Nanobody mutations against a Xanthomonadales LprI family lysozyme inhibitor

Target, the LprI family protein: MDTAIGDTEIEECASQDLSRADSALDLTYKATLATLDKMTSDGDKGAAEAKEQLIAAQRKWDDFRKSDCDVVFYLNVEGSIRIPETMKCMANHADHRRQQLQHLFD

Starting nanobody: QVQLVESGGGLVQAGGSLRLSCAASESILIFYSIGWFRQAPGPEREFVATIRGIIGETYYRNSVKGRFTISRDNAKNTVYLQMNNMKPEDTAVYYCAARTGSLSDDPEDYRYWGQGTQVTVSS

Predicted structure:
């Protein structure tokens, strides 16, 4: 949702985009873990360790996203755009991470 | 890191009400999803309710819908679980937990956890 008329509509659009981006990332992340589990049960000798590293990487990515977007939060002294700009930052990070995971097996 | 402290547990008669509080150490709860989980005698923490702090979007375990309400007070950095019409089956240690992603009913998705508060419902 890229069009809004007032501050409330801007926040609602940013909120919807963040929810969409996070939900899509969660789905992709869970599917990636399931693929690694299947590979382990099929006898792939590295997939269990790859899964452990993915879990660790995702936690570090989550910490990074929050800190990176906190910069946006603290740079916006005007109250009306602080929240939607932070949400846009978080959504953009989630979309990029989802794309990285979608291509993990390419 | 985020520190979470539950309070408000105790003994209540069946049909009664209790409100749990989950206080956060920082004013960043509006960027987290906060979940309530409970553990009765047995191995697993059971999902109860969750709220996405910034929007107030909520999701409930079916068995508590209509009886429990999750809410937030951003000024106090606190999430509440209002529990009405309580049943003996609600007896458990209640935990609050936080994650930065979407709403989730899976305790494995939550990174930060409180220490828990005991809730006991007498018949």
């Amino acid at each position: 949702m890229d069009t809004a008329i007032g501050d409330t509509e801007i926040e609602e659009c940013a909120s919807q985009d963040l929810s969409r981006a996070d939900s899509a990332l969660d789905l992709t992340y869970k599917a990636t873990l399931a693929t690694l589990d299947k590979m382990t049960s099929d006898g792939d000798k590295g997939a269990a360790e790859a899964k452990e590293q993915l879990i660790a990487a995702q936690r570090k990515w989550d910490d990074f996203r929050k800190s990176d977007c906190d910069v946006v939060f603290y740079l916006n002294v005007e109250g009306s755009i602080r929240i939607p700009e932070t949400m846009k930052c978080m959504a953009n990070h989630a979309d990029h991470r989802r794309q990285q995971l979608q291509h993990l097996f390419d | 890191q985020v520190q979470l402290v539950e309070s408000g547990g105790g003994l209540v008669q069946a049909g009664g009400s209790l409100r749990l509080s989950c206080a956060a150490s920082e004013s960043i709860l509006i960027f987290y999803s906060i979940g309530w989980f409970r553990q009765a005698p047995g191995p697993e923490r059971e999902f109860v309710a969750t709220i996405r702090g910034i929007i107030g979007e909520t999701y409930y375990r079916n068995s508590v819908k209509g009886r429990f309400t999750i809410s937030r007070d951003n000024a106090k950095n606190t999430v509440y679980l209002q529990m009405n019409n309580m049943k003996p089956e609600d007896t458990a240690v209640y935990y609050c937990a936080a994650r930065t992603g979407s709403l989730s009913d899976d305790p494995e998705d939550y990174r930060y956890w409180g220490q828990g508060t005991q809730v006991t419902v007498s018949s």

The site is helical, with a nonpolar patch (target Ile83, Met87, Met90) and charged residues including target Asp22, Asp26, Lys30, Asp62, Asp63 and Lys66. Numbering is sequential along each chain, and all mutations are in the binder. Structures and outcomes alike are computed, not measured.

Candidate 1 is Ser102Val, in CDR3. Computed against the starting design, it is negative for binding. Serine hydrogen-bonds to target Asp26, whereas valine only rests against target Asp22, Ser23 and Asp26. A larger, nonpolar group probably suits this polar patch poorly.

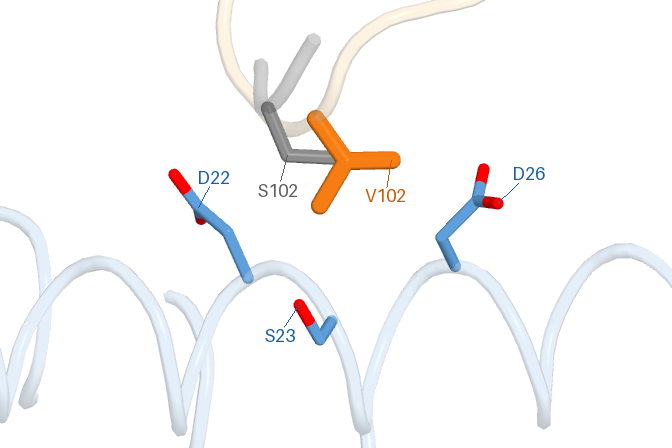
Ser102Val near target Asp22, Ser23 and Asp26, with the old side chain gray, the new one orange and target residues blue. These views use one predicted model apiece and draw its polar contacts as dashes; some don't hold up in repeat predictions, and the text doesn't count them.

Candidate 2 is Gly101Trp, in CDR3. If it is made, binding is predicted to be better. Glycine only grazes target Asp22 and Arg65. Tryptophan lies against target Ser15, Leu18, Asp22 and Met87 and hydrogen-bonds to Ser19, while binder Ile28 reaches target Phe73 and Tyr74. The added packing seems to outweigh losses such as binder Arg52's salt bridge to target Asp22. This becomes the running best.

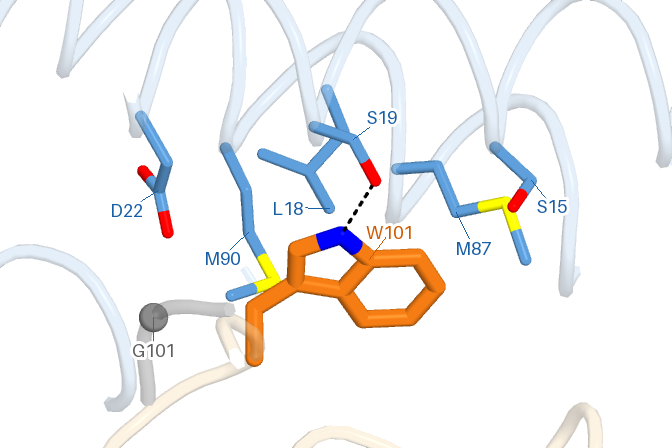
Gly101Trp with target Ser15, Leu18, Ser19 and Met87, the old binder overlaid on the new pose.

Candidate 3 is Tyr32Asp, in CDR1. If it goes ahead, the running best is expected to remain by far the better binder. Tyrosine lies against target Lys66, and with aspartate the nanobody cannot be placed reliably. An opposite charge is apparently no substitute for tyrosine beside this lysine.

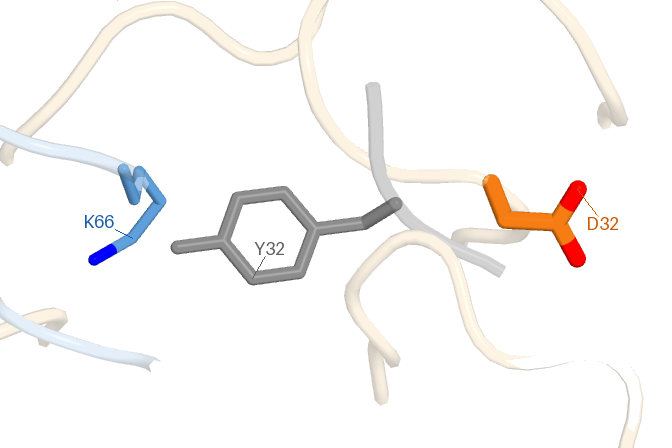
Tyr32Asp beside target Lys66.

Candidate 4 is Thr100Gly, in CDR3. All told, it is predicted to bind far more weakly. Threonine hydrogen-bonds to target Asp62 and Arg65, while glycine merely brushes Asp22 and Arg65. Binder Ile28 also leaves target Phe73 and Tyr74 for Lys66. Either loss may contribute, and threonine stays.

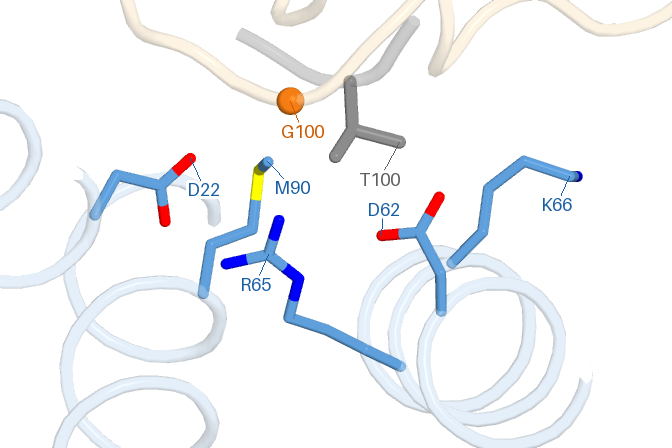
Thr100Gly with target Asp22, Asp62 and Arg65.

Candidate 5 is Thr58Ile, in CDR2. What it does to predicted binding, relative to the running best, is reduce it. Neither side chain holds a target contact. Elsewhere, binder Ile54 and Trp101 lose some packing while binder Asp106 gains a salt bridge to target Lys30, so the contacts offer no clear explanation.

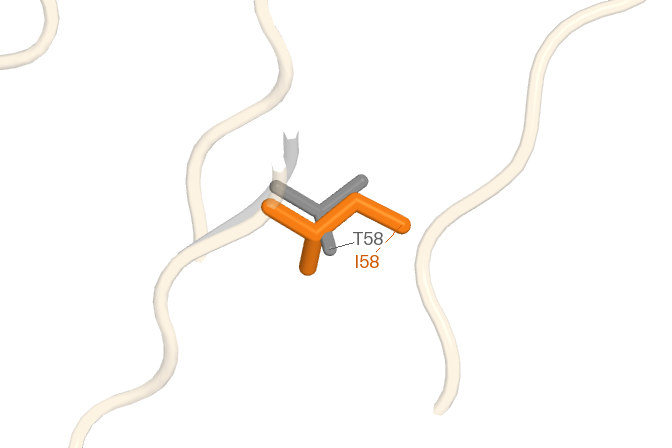
Thr58Ile, with no target residue near enough to draw.

Candidate 6 combines Trp101Gly and Ser102Gly, giving a large loss in predicted affinity. The tryptophan's packing and hydrogen bond disappear, as does the bond that serine makes to target Asp22 in the running best. The nanobody shifts, and its Ile28 leaves target Phe73 and Tyr74. Losing the indole plausibly matters, but the mutations' shares are unresolved.

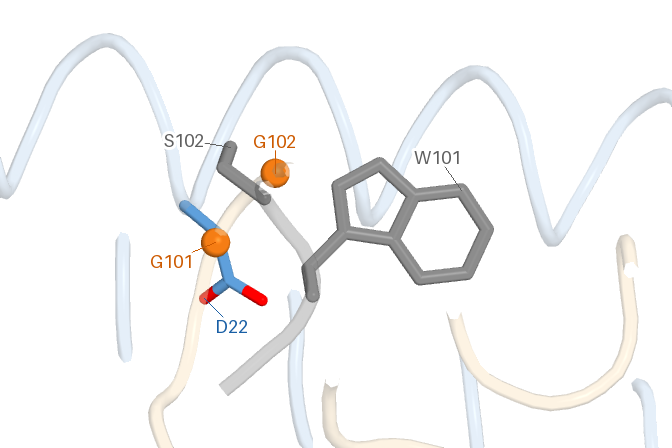
Trp101Gly and Ser102Gly near target Asp22, the old binder overlaid on the new pose.

Candidate 7 is Ser27Asp, in CDR1. Computed against the running best, it is about flat for binding. Neither residue engages the target consistently, so the new charge probably has little to act on. The running best still carries only Gly101Trp.

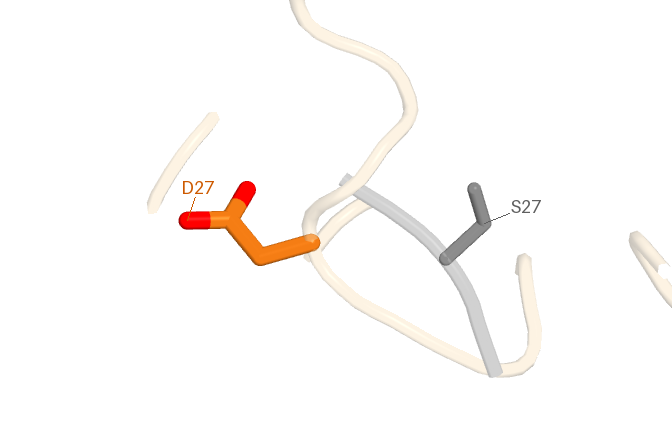
Ser27Asp, the old binder overlaid on the new pose, with no target residue in drawing range.

Candidate 8 pairs Ser27Leu with Ser33Thr, in CDR1. With both made, binding is expected to be better. Leucine reaches target Lys66, which serine did not, plausibly using the lysine's hydrocarbon stem. Position 33 has no lasting contact before or after. Binder Val2 and the Glu26 backbone also engage target Lys66, and binder Ile30 meets target Ile83. Binder Thr100 loses its packing on target Asp62 and its hydrogen bond to Arg65. Neither mutation can be credited alone, and both join the running best.

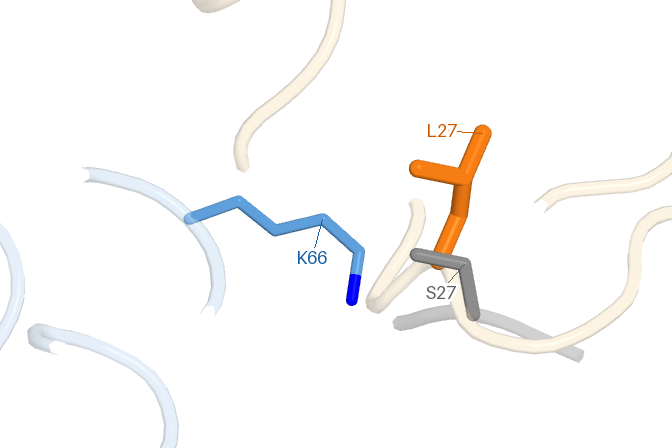
Ser27Leu beside target Lys66.

Candidate 9 makes the reversions Leu27Ser and Trp101Gly. If they go ahead, the running best is predicted to be much the better binder. They remove the leucine against target Lys66 and the indole against target Ser15, Leu18, Ser19 and Met87, and no dependable binding arrangement emerges. Binder Thr33 apparently cannot compensate.

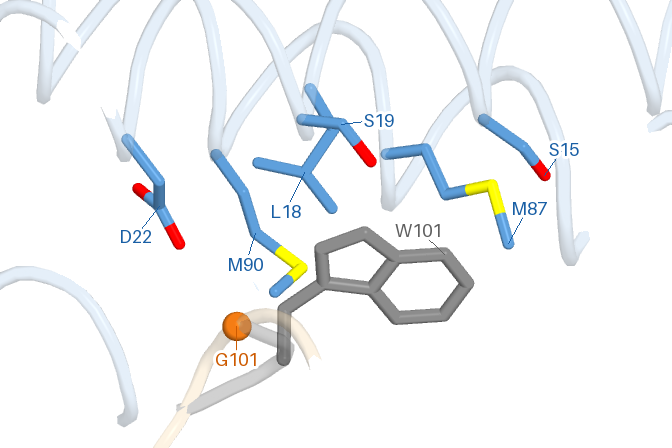
Trp101Gly with target Ser15, Leu18, Ser19 and Met87, the variant overlaid on the earlier design's pose.

Candidate 10 is Thr100Gly again, now alongside binder Leu27 and Thr33. All told, it is modelled to bind more strongly. Threonine's hydrogen bond to target Asp62 and packing on Arg65 give way to glancing contacts. However, binder Tyr32 gains packing on target Met90, binder Trp101 on target Asp22, and binder Arg111 on target Asp62. Threonine has already lost its bond to target Arg65 here, so removing it may cost less than in candidate 4 while letting neighbors settle closer. This becomes the running best.

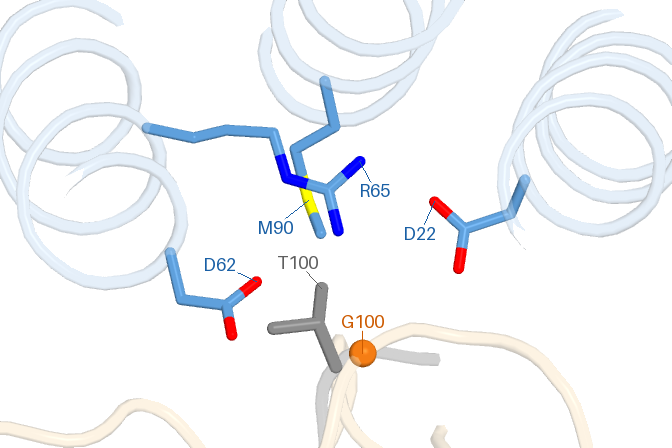
Thr100Gly with target Asp22, Asp62, Arg65 and Met90.

Candidate 11 is Tyr32Phe. Its effect on predicted binding is to reduce it sharply. The ring still meets target Lys66 but loses Met90, and binder Arg111 loses its hydrogen bond to the target Arg59 backbone and its packing on target Asp62. Taken with Tyr32Asp, this suggests that the whole phenol matters, perhaps because the hydroxyl helps seat the ring.

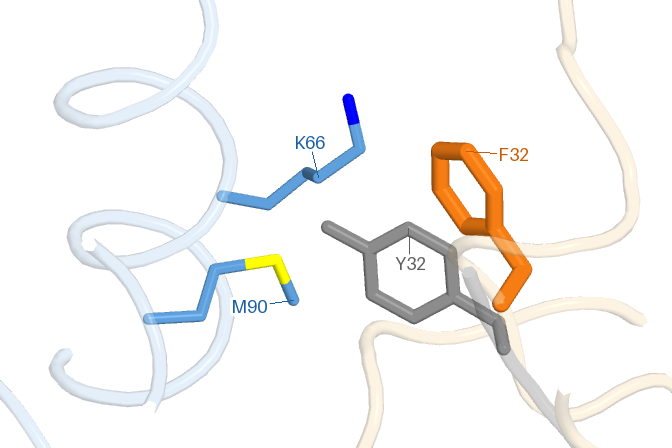
Tyr32Phe with target Lys66 and Met90.

Candidate 12, Ile55Gln in CDR2, gives approximate parity in predicted affinity. Isoleucine only skims target Ser15 and glutamine finds no regular partner, so little seems to be at stake. The mutation is not kept.

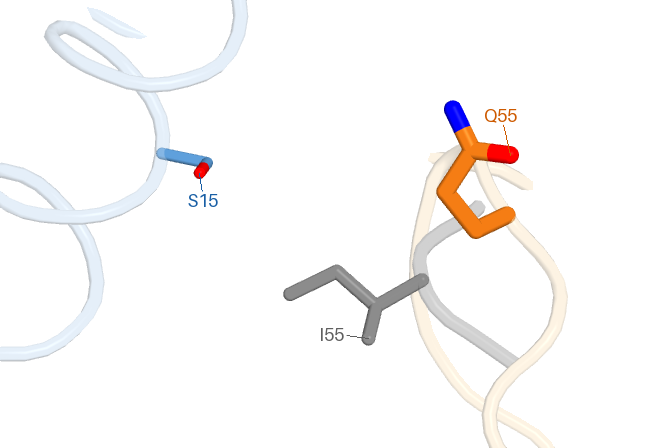
Ile55Gln near target Ser15.

Candidate 13 is Ser102Arg. Computed against the running best, it is strongly negative for binding. Serine now hydrogen-bonds to target Ser23. Arginine presses against target Ser23 and Asp26 and forms a salt bridge with the latter, but comes close to target Lys30. Charge repulsion may outweigh the bridge and, as with valine, extra bulk may fit poorly.

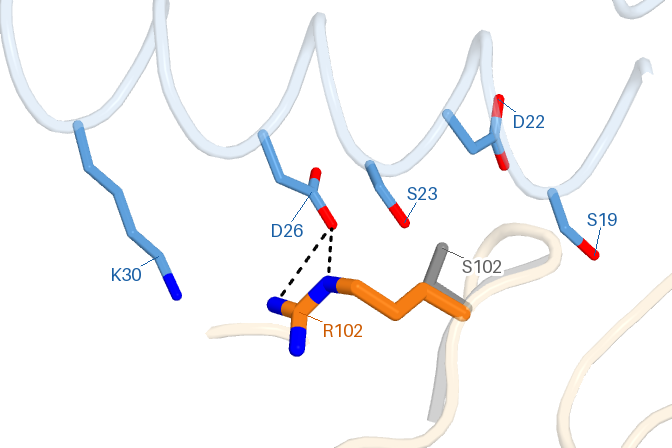
Ser102Arg with target Ser23, Asp26 and Lys30.

Candidate 14 is Arg111His, in CDR3. If it is made, binding is predicted to be poorer. Histidine keeps the packing on target Arg59 but loses the hydrogen bond to that residue's backbone, the contact with target Asp62 and the salt bridge to target Asp63. Shorter and mostly neutral, it probably cannot serve this acidic stretch as arginine does.

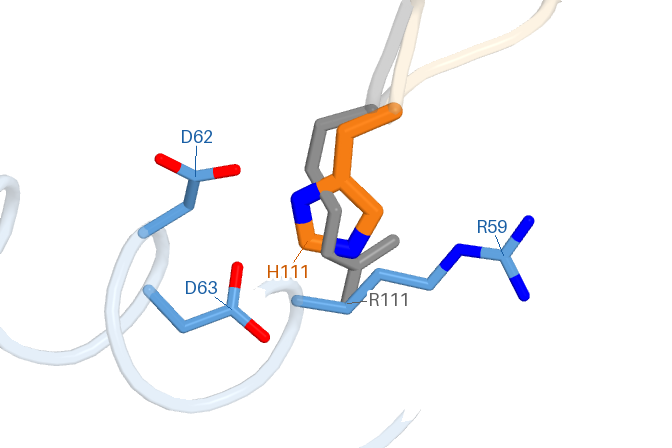
Arg111His with target Arg59, Asp62 and Asp63.

Candidate 15 combines Leu27Ser and Tyr32Lys. If they go ahead, the running best is expected to bind far better than the variant. Both original residues touch target Lys66, the tyrosine also meets Met90, and the variant's placement is uncertain. Lost packing and a positive charge near the target lysine are plausible causes that cannot be separated here.

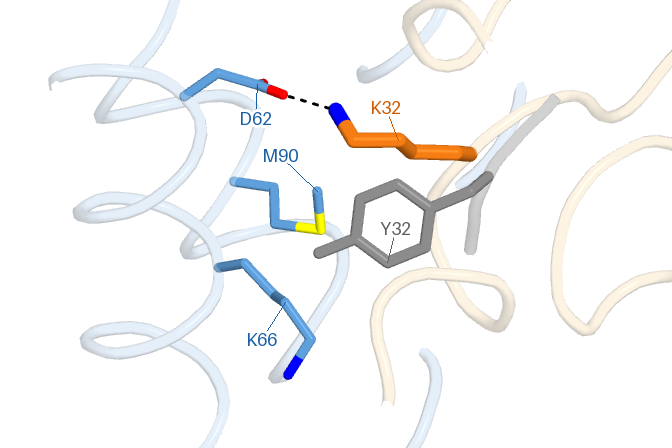
Tyr32Lys with target Asp62, Lys66 and Met90.

Candidate 16 combines Phe31Ile and Tyr32Phe, in CDR1. Overall, it is predicted to bind far more weakly. Binder Phe31 nestles among target Phe73, Ile83, Thr86, Met87 and Met90, which isoleucine may cover less well, but the variant yields no reliable complex to inspect. Tyr32Phe is very damaging alone, so the cost of Phe31Ile remains unknown.

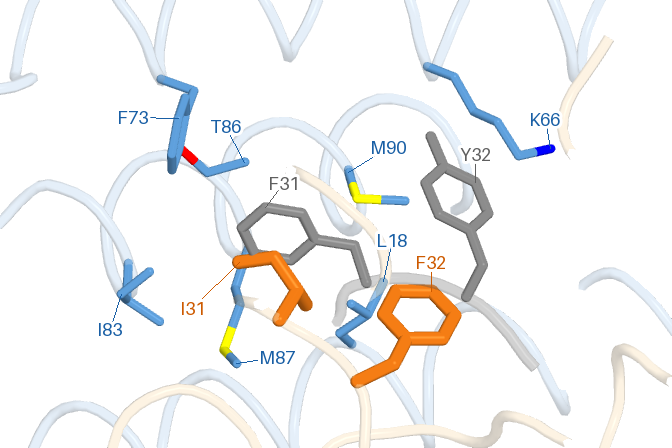
Phe31Ile and Tyr32Phe with target Lys66, Phe73, Ile83, Thr86, Met87 and Met90.

The overall best is candidate 10, carrying Ser27Leu, Ser33Thr, Thr100Gly and Gly101Trp. Its interface is modelled with confidence, and its predicted binding is far better than the starting design's.

Final nanobody: QVQLVESGGGLVQAGGSLRLSCAASELILIFYTIGWFRQAPGPEREFVATIRGIIGETYYRNSVKGRFTISRDNAKNTVYLQMNNMKPEDTAVYYCAARGWSLSDDPEDYRYWGQGTQVTVSS

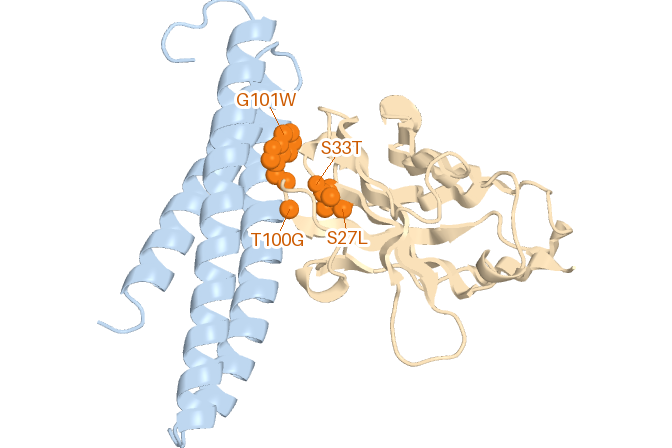
The final complex, target pale blue and binder pale orange, with side chains that differ from the start as orange spheres.

The predictions favor a binder with tryptophan at 101 against target Leu18, Ser19 and Met87, and tyrosine at 32 against target Lys66 and Met90. Binder Phe31, Ile28 and Ile30 cover the nonpolar patch, though none is tested alone. Leucine at 27, against target Lys66, is favored together with threonine at 33, and glycine at 100 helps only once that pair is present. On the polar side, the predictions favor a small serine at 102 and arginine at 111 reaching target Asp63, while binder Arg99 and Asp109 retain salt bridges to target Asp26 and Lys30, respectively. They argue against replacing binder Tyr32 or Trp101, putting valine or arginine at 102, shortening Arg111 to histidine, or placing isoleucine at 58.